# Shaping an antibody against a bacterial DUF11 protein

The target is a DUF11 domain-containing protein from bacteria.

Target sequence: MASGKLGTADLVATTLTTIYTVPALKVASYSISVCNRTNASIALRLAESVDATPGLSEYIEYDMSIPANGVLERTGRVLDAGKLIVAYASATGISININGYEE

Starting antibody Fv, numbered sequentially along each chain: VH: QVQLVQSGAEVKKPGSSVKVSCKASGGIFSGGFISWVRQAPGQGLEWMGGIDHSFKTANYAQKFQGRVTITADESSAYMELSSLRSEDTAVYYCATSEGPYDTGDAHYWGQGTLVTVSS VL: DIQMTQSPSTLSASVGDRVTITCRASQNKKSIPAWYQQKPGKAPNLLIYKHSSLYTGVPSRFSGSGSGTEFTLTISSLQPDDLATYYCQQSARGMTFGQGTKVEVK

In silico complex, binder last:
């Protein structure tokens, strides 16, 4: 049973990136924390998906503008086994951290 | 329905550069990610890189990093390959998805551009 | 590094046969492969995306299946128009193609 830090990434620009996959036979309860480390706004996509190439209905943020040095927090998320958290940014400079519990 | 029209065949000498263009029907890309894929004679498909049309930000396959530059304007995408060698002889394709959705699939393909590198 | 390995490299079959092409990823990236058909002298055409979804206009004799690291393209009853080279493609990071499977008539 993992708890605490479940996933982390420094996004490469315009590259779909899997941040975290829920392990087999587990359910994850988690928060997503996003930080823009740059002096420019960056567009961000976030998805909770069945695979690494999310469908449109799986996005929870789509090209949302994260302001210069800005943050985004999503809490109270729950995903079942095998599901993924996937991200995509318009530029380099986005940190993503997933914190929570697997049970 | 999207049609991608590429520039014509080219014959190049080793050490030179080539720039291939790819134009969307109607003159405007609908958005999305535009990839460049090549195929040497008798060989398989090899991804070179691509560009997010909305953000004009490219990324490249490791093999081509430093030799390839991919750019785009509203109506066209461009791939420039430098320091050409005989093994760069191939058909070069542009390909794109059906819209701003990055599914990683190539729904539309250009007709291909043969680039021949010979001394 | 991600590698996609197709088998077989060449396949001989008769019209009406069931044909199965296998694609194996070197790692489980959770990325669902697409399948393309390429006839000589032509650009590739998308057949299957998102594992098993048929692209517009693709005959229902084509199907995709698989999970984890092993995926298959099946042609339930081979037709003369299906004689081509087939590629799997995964997009976990850029596009990664298998080496291709040439389908021939015997």
């Amino acid at each position: 049973m993992a708890s605490g830090k479940l996933g982390t990434a420094d996004l490469v620009a315009t590259t779909l990136t899997t941040i975290y996959t829920v392990p087999a036979l587990k359910v994850a309860s988690y928060s997503i924390s996003v930080c823009n480390r740059t002096n420019a706004s960056i567009a961000l996509r976030l998805a909770e998906s069945v695979d690494a190439t999310p469908g449109l209905s799986e996005y929870i943020e789509y090209d949302m503008s994260i302001p210069a040095n800005g943050v985004l927090e999503r809490t109270g998320r729950v995903l079942d086994a095998g599901k993924l958290i996937v991200a995509y940014a318009s530029a380099t400079g986005i940190s993503i951290n997933i914190n929570g519990y697997e049970e | 329905q999207v049609q991608l029209v590429q520039s014509g065949a080219e014959v190049k000498k080793p050490g030179s550069s080539v720039k291939v263009s790819c134009k969307a029907s109607g003159g405007i890309f609908s958005g999305g990610f535009i990839s460049w894929v090549r195929q040497a004679p008798g060989q398989g498909l090899e991804w070179m890189g691509g560009i997010d049309h909305s953000f004009k930000t490219a990324n490249y396959a490791q093999k081509f990093q430093g030799r390839v530059t991919i750019t785009a304007d509203e109506s066209s995408a461009y791939m420039e390959l430098s320091s050409l060698r005989s093994e760069d002889t191939a058909v070069y394709y542009c390909a794109t998805s059906e819209g701003p959705y990055d599914t990683g699939d190539a729904h539309y393909w250009g007709q291909g551009t043969l680039v021949t590198v010979s001394s | 590094d991600i590698q996609m390995t197709q088998s077989p490299s060449t396949l001989s079959a008769s019209v009406g046969d069931r044909v199965t092409i296998t694609c194996r990823a070197s790692q489980n990236k959770k990325s669902i492969p697409a399948w393309y058909q390429q006839k000589p002298g032509k650009a590739p055409n998308l057949l299957i995306y998102k594992h098993s979804s048929l692209y517009t206009g693709v005959p229902s004799r084509f199907s995709g299946s698989g999970s984890g690291t092993e995926f298959t393209l099946t042609i339930s009853s081979l037709q003369p128009d299906d004689l081509a080279t087939y590629y799997c493609q995964q997009s976990a990071r850029g596009m990664t193609f298998g080496q291709g499977t040439k389908v021939e008539v015997k």

Every structure and every effect on binding described here comes from prediction, not from laboratory measurement.

## The heavy-chain loops and the target's strands

We begin with heavy-chain P100E, in CDR-H3, where the proline only grazes target Arg45 and Tyr62. Placed in the starting design, it leaves predicted binding about where it was. The glutamate finds no steady partner, so it seems little is lost or gained. We keep the starting design as the running best.

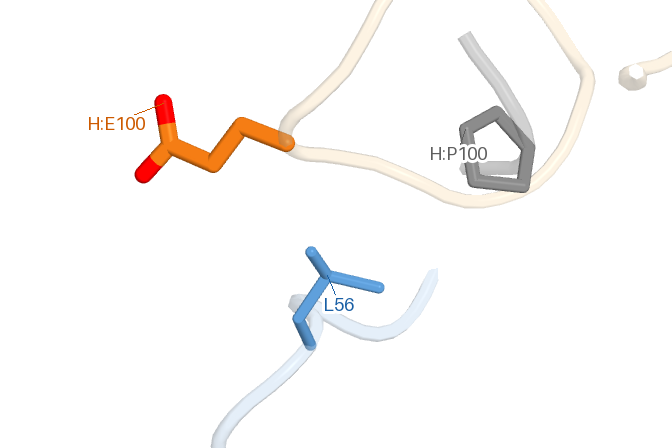
Heavy-chain P100E near target Leu56, with the old binder overlaid on the new pose, the old side chain gray, the new one orange and the target blue. In every panel, a dashed line is a polar contact in that particular model; the text goes by what most predictions agree on, which may be fewer bonds.

Step two is heavy-chain T57R, in CDR-H2. This threonine rests on target Thr14 and hydrogen-bonds to the backbone of target Ser90. The predicted verdict is a large loss. No reliable bound arrangement emerges, perhaps because a long, charged arginine cannot fit where a small hydroxyl-bearing residue sits. Threonine stays.

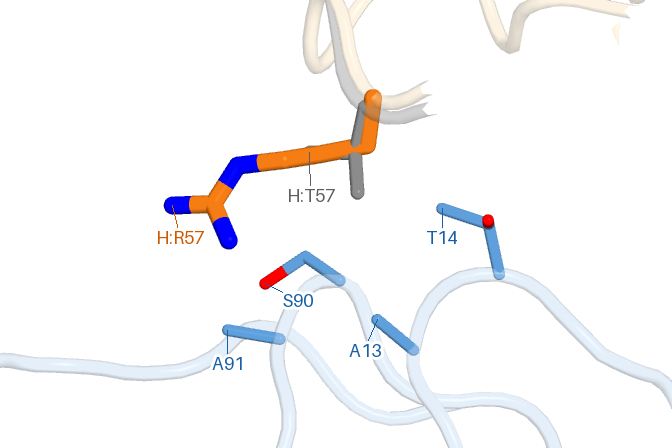
Heavy-chain T57R with target Ala13, Thr14, Ser90 and Ala91.

Step three combines heavy-chain D52E, F55W, G99P and P100E. In CDR-H2, Asp52 touches target Thr14 and hydrogen-bonds to target Tyr88, while Phe55 lies against target Ala43, Asp63, Tyr88 and Ser90. In CDR-H3, Gly99 has no steady contact and Pro100 has only glancing ones. Swapped in together, they boost predicted binding, and all four enter the running best.

Heavy-chain Glu52, one carbon longer than aspartate, forms a salt bridge with target Arg45 and keeps the bond to Tyr88. Heavy-chain Trp55 spreads onto target Arg45 and Ala89 and hydrogen-bonds to Asp63, which phenylalanine's ring cannot do. The new CDR-H3 residues just brush target Leu56. The CDR-H2 pair looks like the explanation, but this step cannot divide the credit.

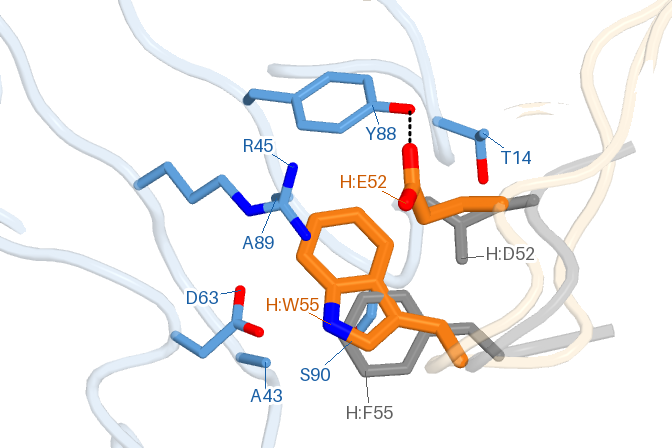
Heavy-chain F55W and D52E with target Ala43, Arg45, Asp63, Tyr88 and Ser90.

## The light chain and the target loop around Asp51

Now take light-chain I32A, in CDR-L1, where isoleucine presses against target Asp51. Grafting it onto the running best improves the predicted grip, so we carry it forward. Alanine hardly reaches Asp51, and no new contact explains the gain. Possibly a bulky hydrocarbon is an awkward neighbor for a carboxylate.

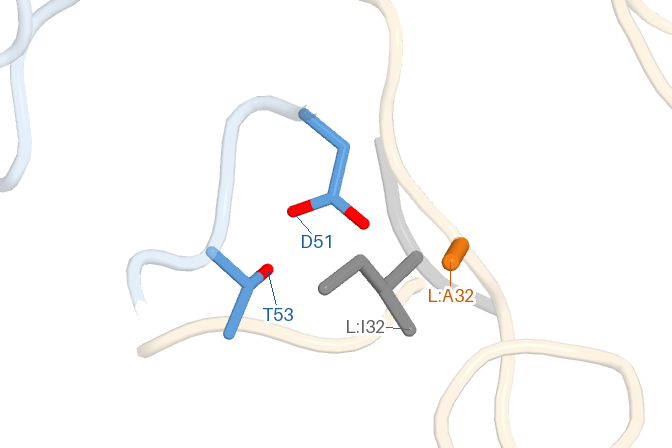
Light-chain I32A beside target Asp51 and Thr53.

Step five brings heavy-chain T57L and N59H with light-chain K30W and K50S. Heavy-chain Thr57 and Asn59 both hydrogen-bond to target Thr14. Light-chain Lys30 lies against target Thr21 and Leu84 and pairs backbone to backbone with Ala52. Light-chain Lys50, in CDR-L2, makes a salt bridge to target Asp51 and bonds to the backbone of Thr53.

The set renders the binder far less potent in the prediction, and we drop it. There is no dependable complex to inspect, but leucine has no hydroxyl and serine has no charge, so two separate polar attachments may fail at once.

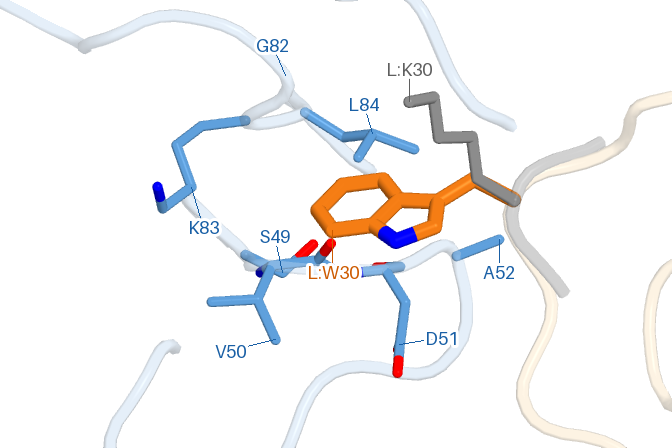
Light-chain K30W, overlaid on the earlier pose, with target Asp51, Ala52, Gly82 and Leu84.

Next come heavy-chain E52D and light-chain K30Y, A92G and R93S. Heavy-chain Glu52 holds target Arg45 and Tyr88, and light-chain Lys30 holds target Thr21, Ala52 and Leu84. In CDR-L3, Ala92 skims target Leu16 and Thr53, while Arg93 bonds to target Tyr88 but sits near the like charge of target Arg45.

Placed in the running best, these shift predicted binding sharply for the worse, and none is kept. The binder has no convincing placement. Shortening the glutamate may cost the salt bridge, though the starting design managed with aspartate, so the other mutations probably matter too.

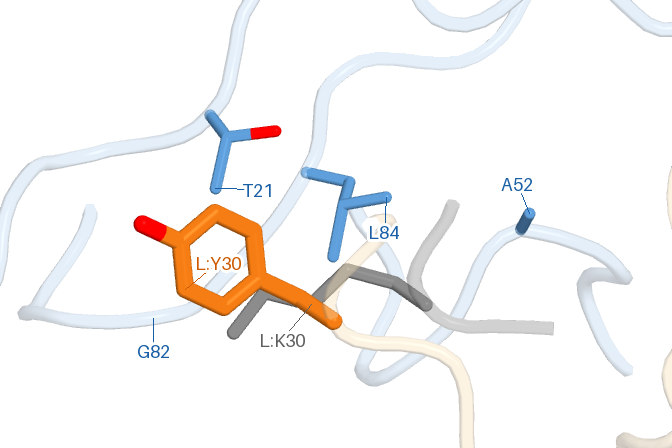
Light-chain K30Y with target Thr21, Ala52, Gly82 and Leu84.

Step seven tries heavy-chain F33L with light-chain K30H, S91G and R93E. Heavy-chain Phe33, in CDR-H1, grazes target Thr14 and Tyr88, and light-chain Ser91 grazes target Thr53. Light-chain Lys30 and Arg93 start with the contacts we just saw. The predicted verdict is roughly neutral, and the running best stands.

Notice that histidine reproduces the lysine's contacts, backbone bond included. Light-chain Glu93 gives up target Tyr88 and settles on Thr15, while the leucine and glycine remain marginal. These substitutions may each be tolerated, or their effects may cancel.

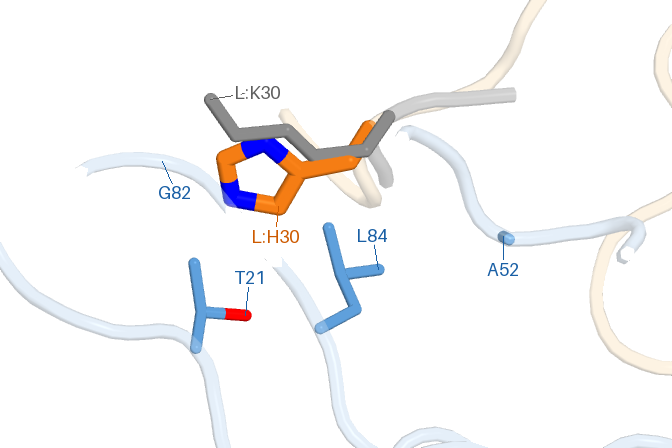
Light-chain K30H with target Thr21, Ala52, Gly82 and Leu84.

## CDR-H3 and its light-chain neighbors

Step eight pairs heavy-chain D102S and D105T with light-chain S31G and H51V. Heavy-chain Asp102 lies against target Leu56 and Tyr59, and light-chain Ser31 brushes target Ala52. The other two have no steady contact. Swapped into the running best, the group strengthens predicted binding, and we keep all four.

Heavy-chain Ser102 hydrogen-bonds to target Thr53, heavy-chain Pro99 now rests on target Leu56, and light-chain Lys30 adds target Gly82. Light-chain Arg93 loses both its bond to target Tyr88 and its closeness to Arg45. The other three new residues touch little or nothing. Removing a carboxylate from beside the target's leucine plausibly helps, but no mutation is isolated.

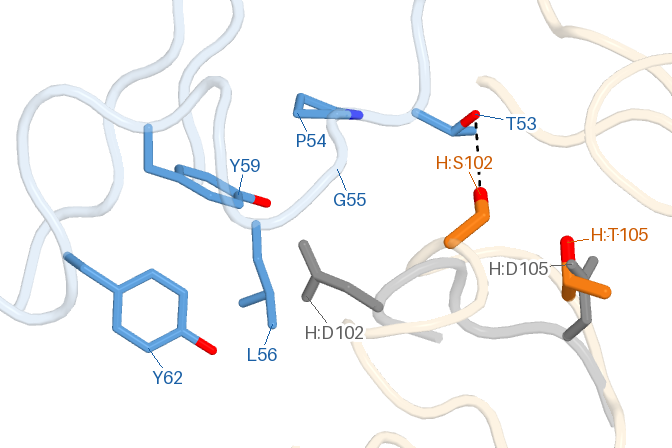
Heavy-chain D102S and D105T with target Thr53, Pro54, Leu56 and Tyr59.

Then comes heavy-chain G104H, at a CDR-H3 position with no steady target contact. Grafting it on leaves the predicted grip essentially unchanged, so glycine stays. Histidine does reach target Leu16 and Tyr88, but light-chain Arg93 lets go of target Thr15. The two may offset each other: a new contact need not make a better design.

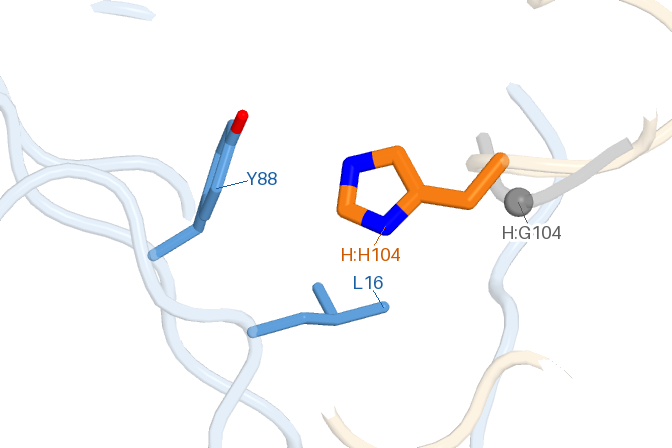
Heavy-chain G104H with target Leu16 and Tyr88.

Step ten joins heavy-chain P99V and E100Y to light-chain K30H and K50Y. Both heavy-chain residues rest on target Leu56. Light-chain Lys30 now spans target Thr21, Asp51, Ala52, Gly82 and Leu84, and light-chain Lys50 still pairs with target Asp51.

These mutations render the binder much less potent by prediction, and we discard them. No credible complex appears. Since histidine at light-chain 30 was accommodated earlier, suspicion falls more on the lost Lys50 salt bridge or the altered CDR-H3.

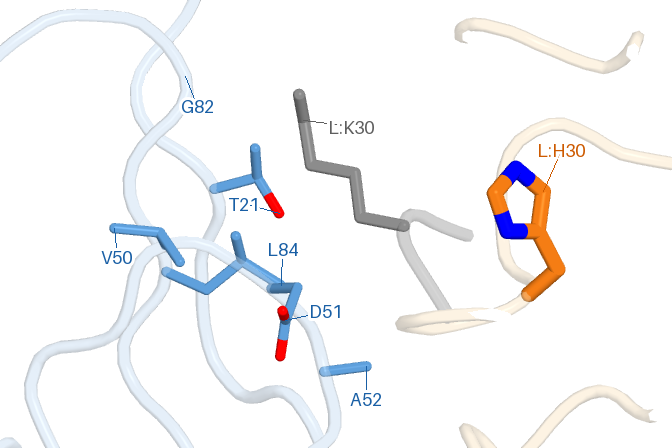
Light-chain K30H, overlaid on the earlier pose, with target Thr21, Asp51, Ala52 and Leu84.

In step eleven we have heavy-chain E52D and P99E with light-chain K30Y and V51A. Heavy-chain Glu52 holds target Arg45 and Tyr88, heavy-chain Pro99 covers target Leu56, and light-chain Lys30 occupies its patch around target Ala52. Light-chain Val51 touches nothing steadily.

In the running best, they shift predicted binding very unfavorably and are left behind. Again the placement is uncertain. E52D and K30Y also appeared together in step six, so either could be responsible, and a new charge beside the target's leucine may add to the trouble.

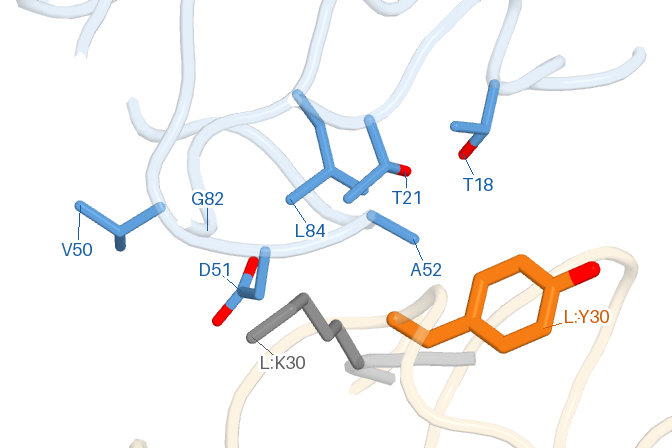
Light-chain K30Y with target Thr21, Asp51, Ala52, Gly82 and Leu84.

## CDR-H2, CDR-L1 and the surrounding rim

Consider heavy-chain W55I alone. The tryptophan covers target Ala43, Arg45, Asp63, Tyr88, Ala89 and Ser90, and hydrogen-bonds to Asp63. The predicted verdict is a heavy loss, so tryptophan stays. With isoleucine, no trustworthy complex forms. Both phenylalanine and tryptophan support one, which suggests that this strand surface wants a broad, flat ring and that hydrophobicity alone is not enough.

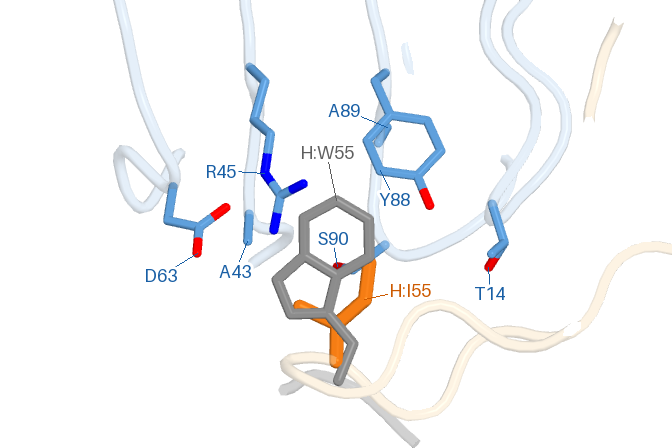
Heavy-chain W55I, overlaid on the earlier pose, with target Ala43, Arg45, Asp63 and Tyr88.

Step thirteen is light-chain K30L. The lysine lies along target Thr21, Asp51, Gly82 and Leu84, with its backbone bonded to Ala52. Swapped into the running best, leucine severely impairs predicted binding, and we retain lysine.

Leucine merely skims target Asp51 and Ala52, and both the backbone bond and the reach to Thr21 and Leu84 disappear. Histidine preserved those in step seven, so positive charge may matter less than a polar side chain that reaches across the patch.

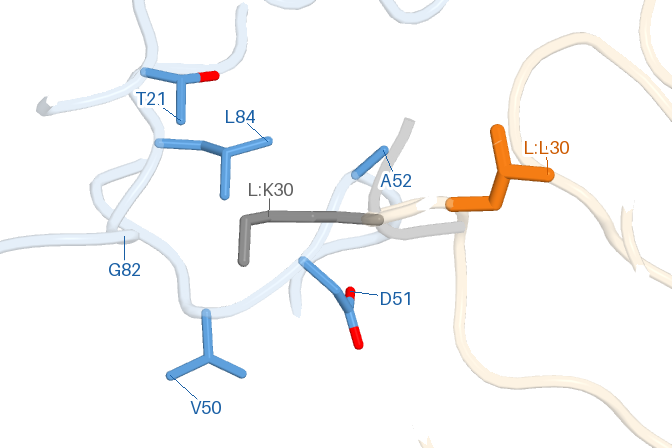
Light-chain K30L with target Thr21, Asp51, Ala52, Gly82 and Leu84.

Step fourteen combines heavy-chain A58M and P99V with light-chain K30R and S91L. Heavy-chain Ala58 grazes target Thr14, and heavy-chain Pro99 rests on target Leu56. Light-chain Lys30 sits as before, and light-chain Ser91 brushes target Ala52 and Thr53. Grafting them on greatly loosens the predicted grip, and none is adopted.

Yet the contacts look respectable. Methionine's backbone bonds to target Thr14, valine still covers Leu56, and leucine meets Thr53. Arginine keeps the Ala52 bond and adds bonds to the backbone of target Val50 and Gly82, though it no longer lies against Thr21 or Asp51. The contacts do not clearly explain so large a loss.

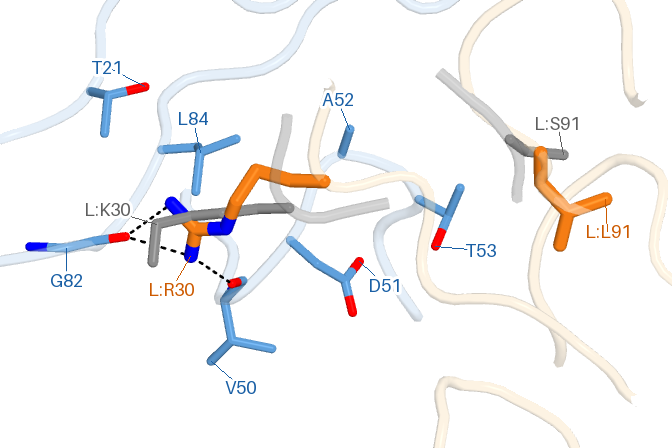
Light-chain K30R and S91L with target Val50, Ala52, Thr53, Gly82 and Leu84.

Next are heavy-chain F33L, S54R and S102T with light-chain A92E. Heavy-chain Ser102 hydrogen-bonds to target Thr53. The others make only light contact: heavy-chain Phe33 with target Thr14 and Tyr88, heavy-chain Ser54 with target Arg45 and Asp63, and light-chain Ala92 with target Leu16.

The combination renders the binder far weaker in the prediction, so we pass it over. Arginine gains a salt bridge to target Asp63, but threonine loses the Thr53 bond, glutamate finds no partner, and leucine changes little. Heavy-chain Asn59 also loses its bond to the target Thr14 backbone. Apparently one new salt bridge cannot offset the rest.

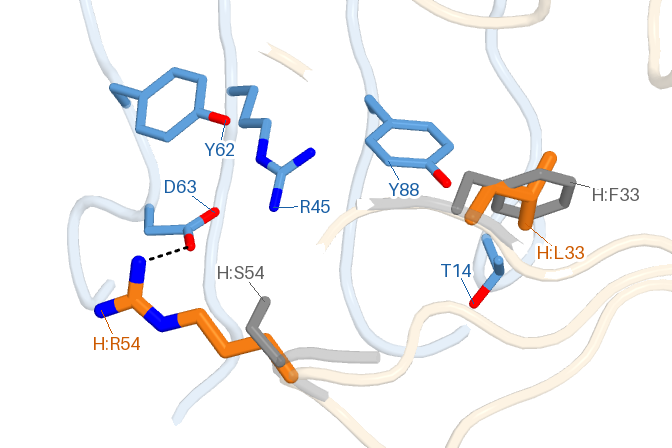
Heavy-chain S54R and F33L with target Thr14, Arg45, Asp63 and Tyr88.

Step sixteen brings heavy-chain F33Y and P99T with light-chain A32G and R93Y. Heavy-chain Phe33 skims target Thr14 and Tyr88, and heavy-chain Pro99 covers target Leu56. Light-chain Ala32 now rests on target Asp51, and light-chain Arg93 on target Thr15. Placed in the running best, they shift predicted binding unfavorably and are not kept.

The heavy-chain tyrosine meets target Thr14 and the light-chain one meets Thr17, but threonine and glycine lose their steady contacts. Heavy-chain Ser102 also releases target Thr53. Thinner contact along the target's Asp51 to Leu56 stretch is a likely cause.

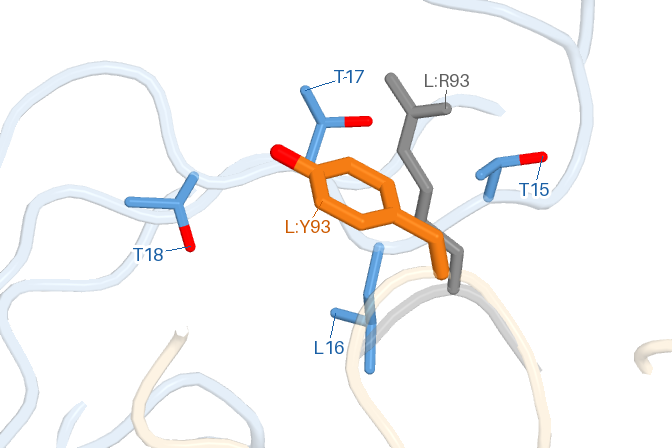
Light-chain R93Y with target Thr15, Leu16, Thr17 and Thr18.

Step seventeen is heavy-chain S54N and T57S with light-chain K30I and R93N. Heavy-chain Ser54 grazes target Arg45 and Asp63, and heavy-chain Thr57 bonds to target Thr14. Light-chain Lys30 spans its usual patch, and light-chain Arg93 rests on target Thr15. The predicted verdict is a large loss, and the running best holds. No reliable complex emerges. Isoleucine may share leucine's shortcoming at light-chain 30, though the other mutations could contribute.

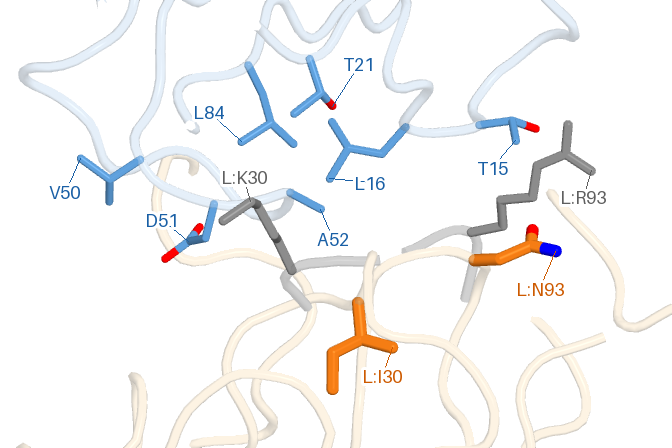
Light-chain K30I and R93N, overlaid on the earlier pose, with target Thr15, Thr21, Ala52 and Leu84.

## The whole interface

The overall best is the design from step eight, predicted to bind far better than the start, with a confidently modelled interface. It carries heavy-chain D52E, F55W, G99P, P100E, D102S and D105T, and light-chain S31G, I32A and H51V.

Its sequence: VH: QVQLVQSGAEVKKPGSSVKVSCKASGGIFSGGFISWVRQAPGQGLEWMGGIEHSWKTANYAQKFQGRVTITADESSAYMELSSLRSEDTAVYYCATSEPEYSTGTAHYWGQGTLVTVSS VL: DIQMTQSPSTLSASVGDRVTITCRASQNKKGAPAWYQQKPGKAPNLLIYKVSSLYTGVPSRFSGSGSGTEFTLTISSLQPDDLATYYCQQSARGMTFGQGTKVEVK

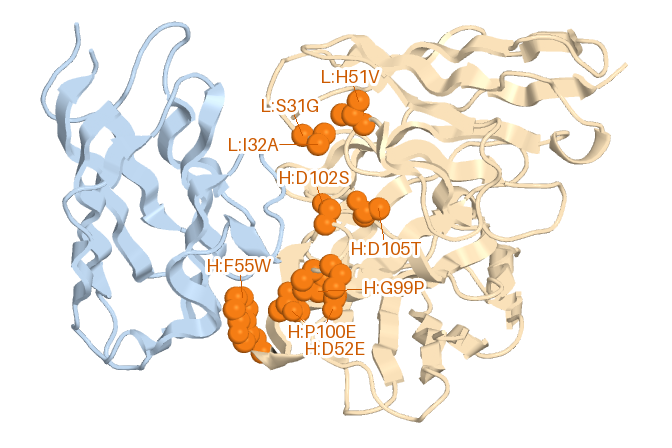
The final complex, with the target pale blue, the binder pale orange and the side chains that differ from the start as orange spheres.

So what does this target want? On its strands, the predictions favor a broad aromatic at heavy-chain 55, ideally tryptophan bonding to target Asp63, and a glutamate at heavy-chain 52 that reaches target Arg45 and Tyr88. At target Thr14, they favor the compact hydrogen bonders heavy-chain Thr57 and Asn59.

Around target Asp51 to Leu56, they favor light-chain Lys30 for its reach and backbone bond, light-chain Lys50 for its salt bridge, and a small alanine at light-chain 32. Heavy-chain Pro99 and Glu100 cover target Leu56, and heavy-chain Ser102 bonds to target Thr53, although several of these preferences rest on grouped mutations.

The clearest things to avoid, according to the predictions, are isoleucine at heavy-chain 55, arginine at heavy-chain 57 and leucine at light-chain 30. They also argue against chasing extra contacts at the rim at the expense of those already in place.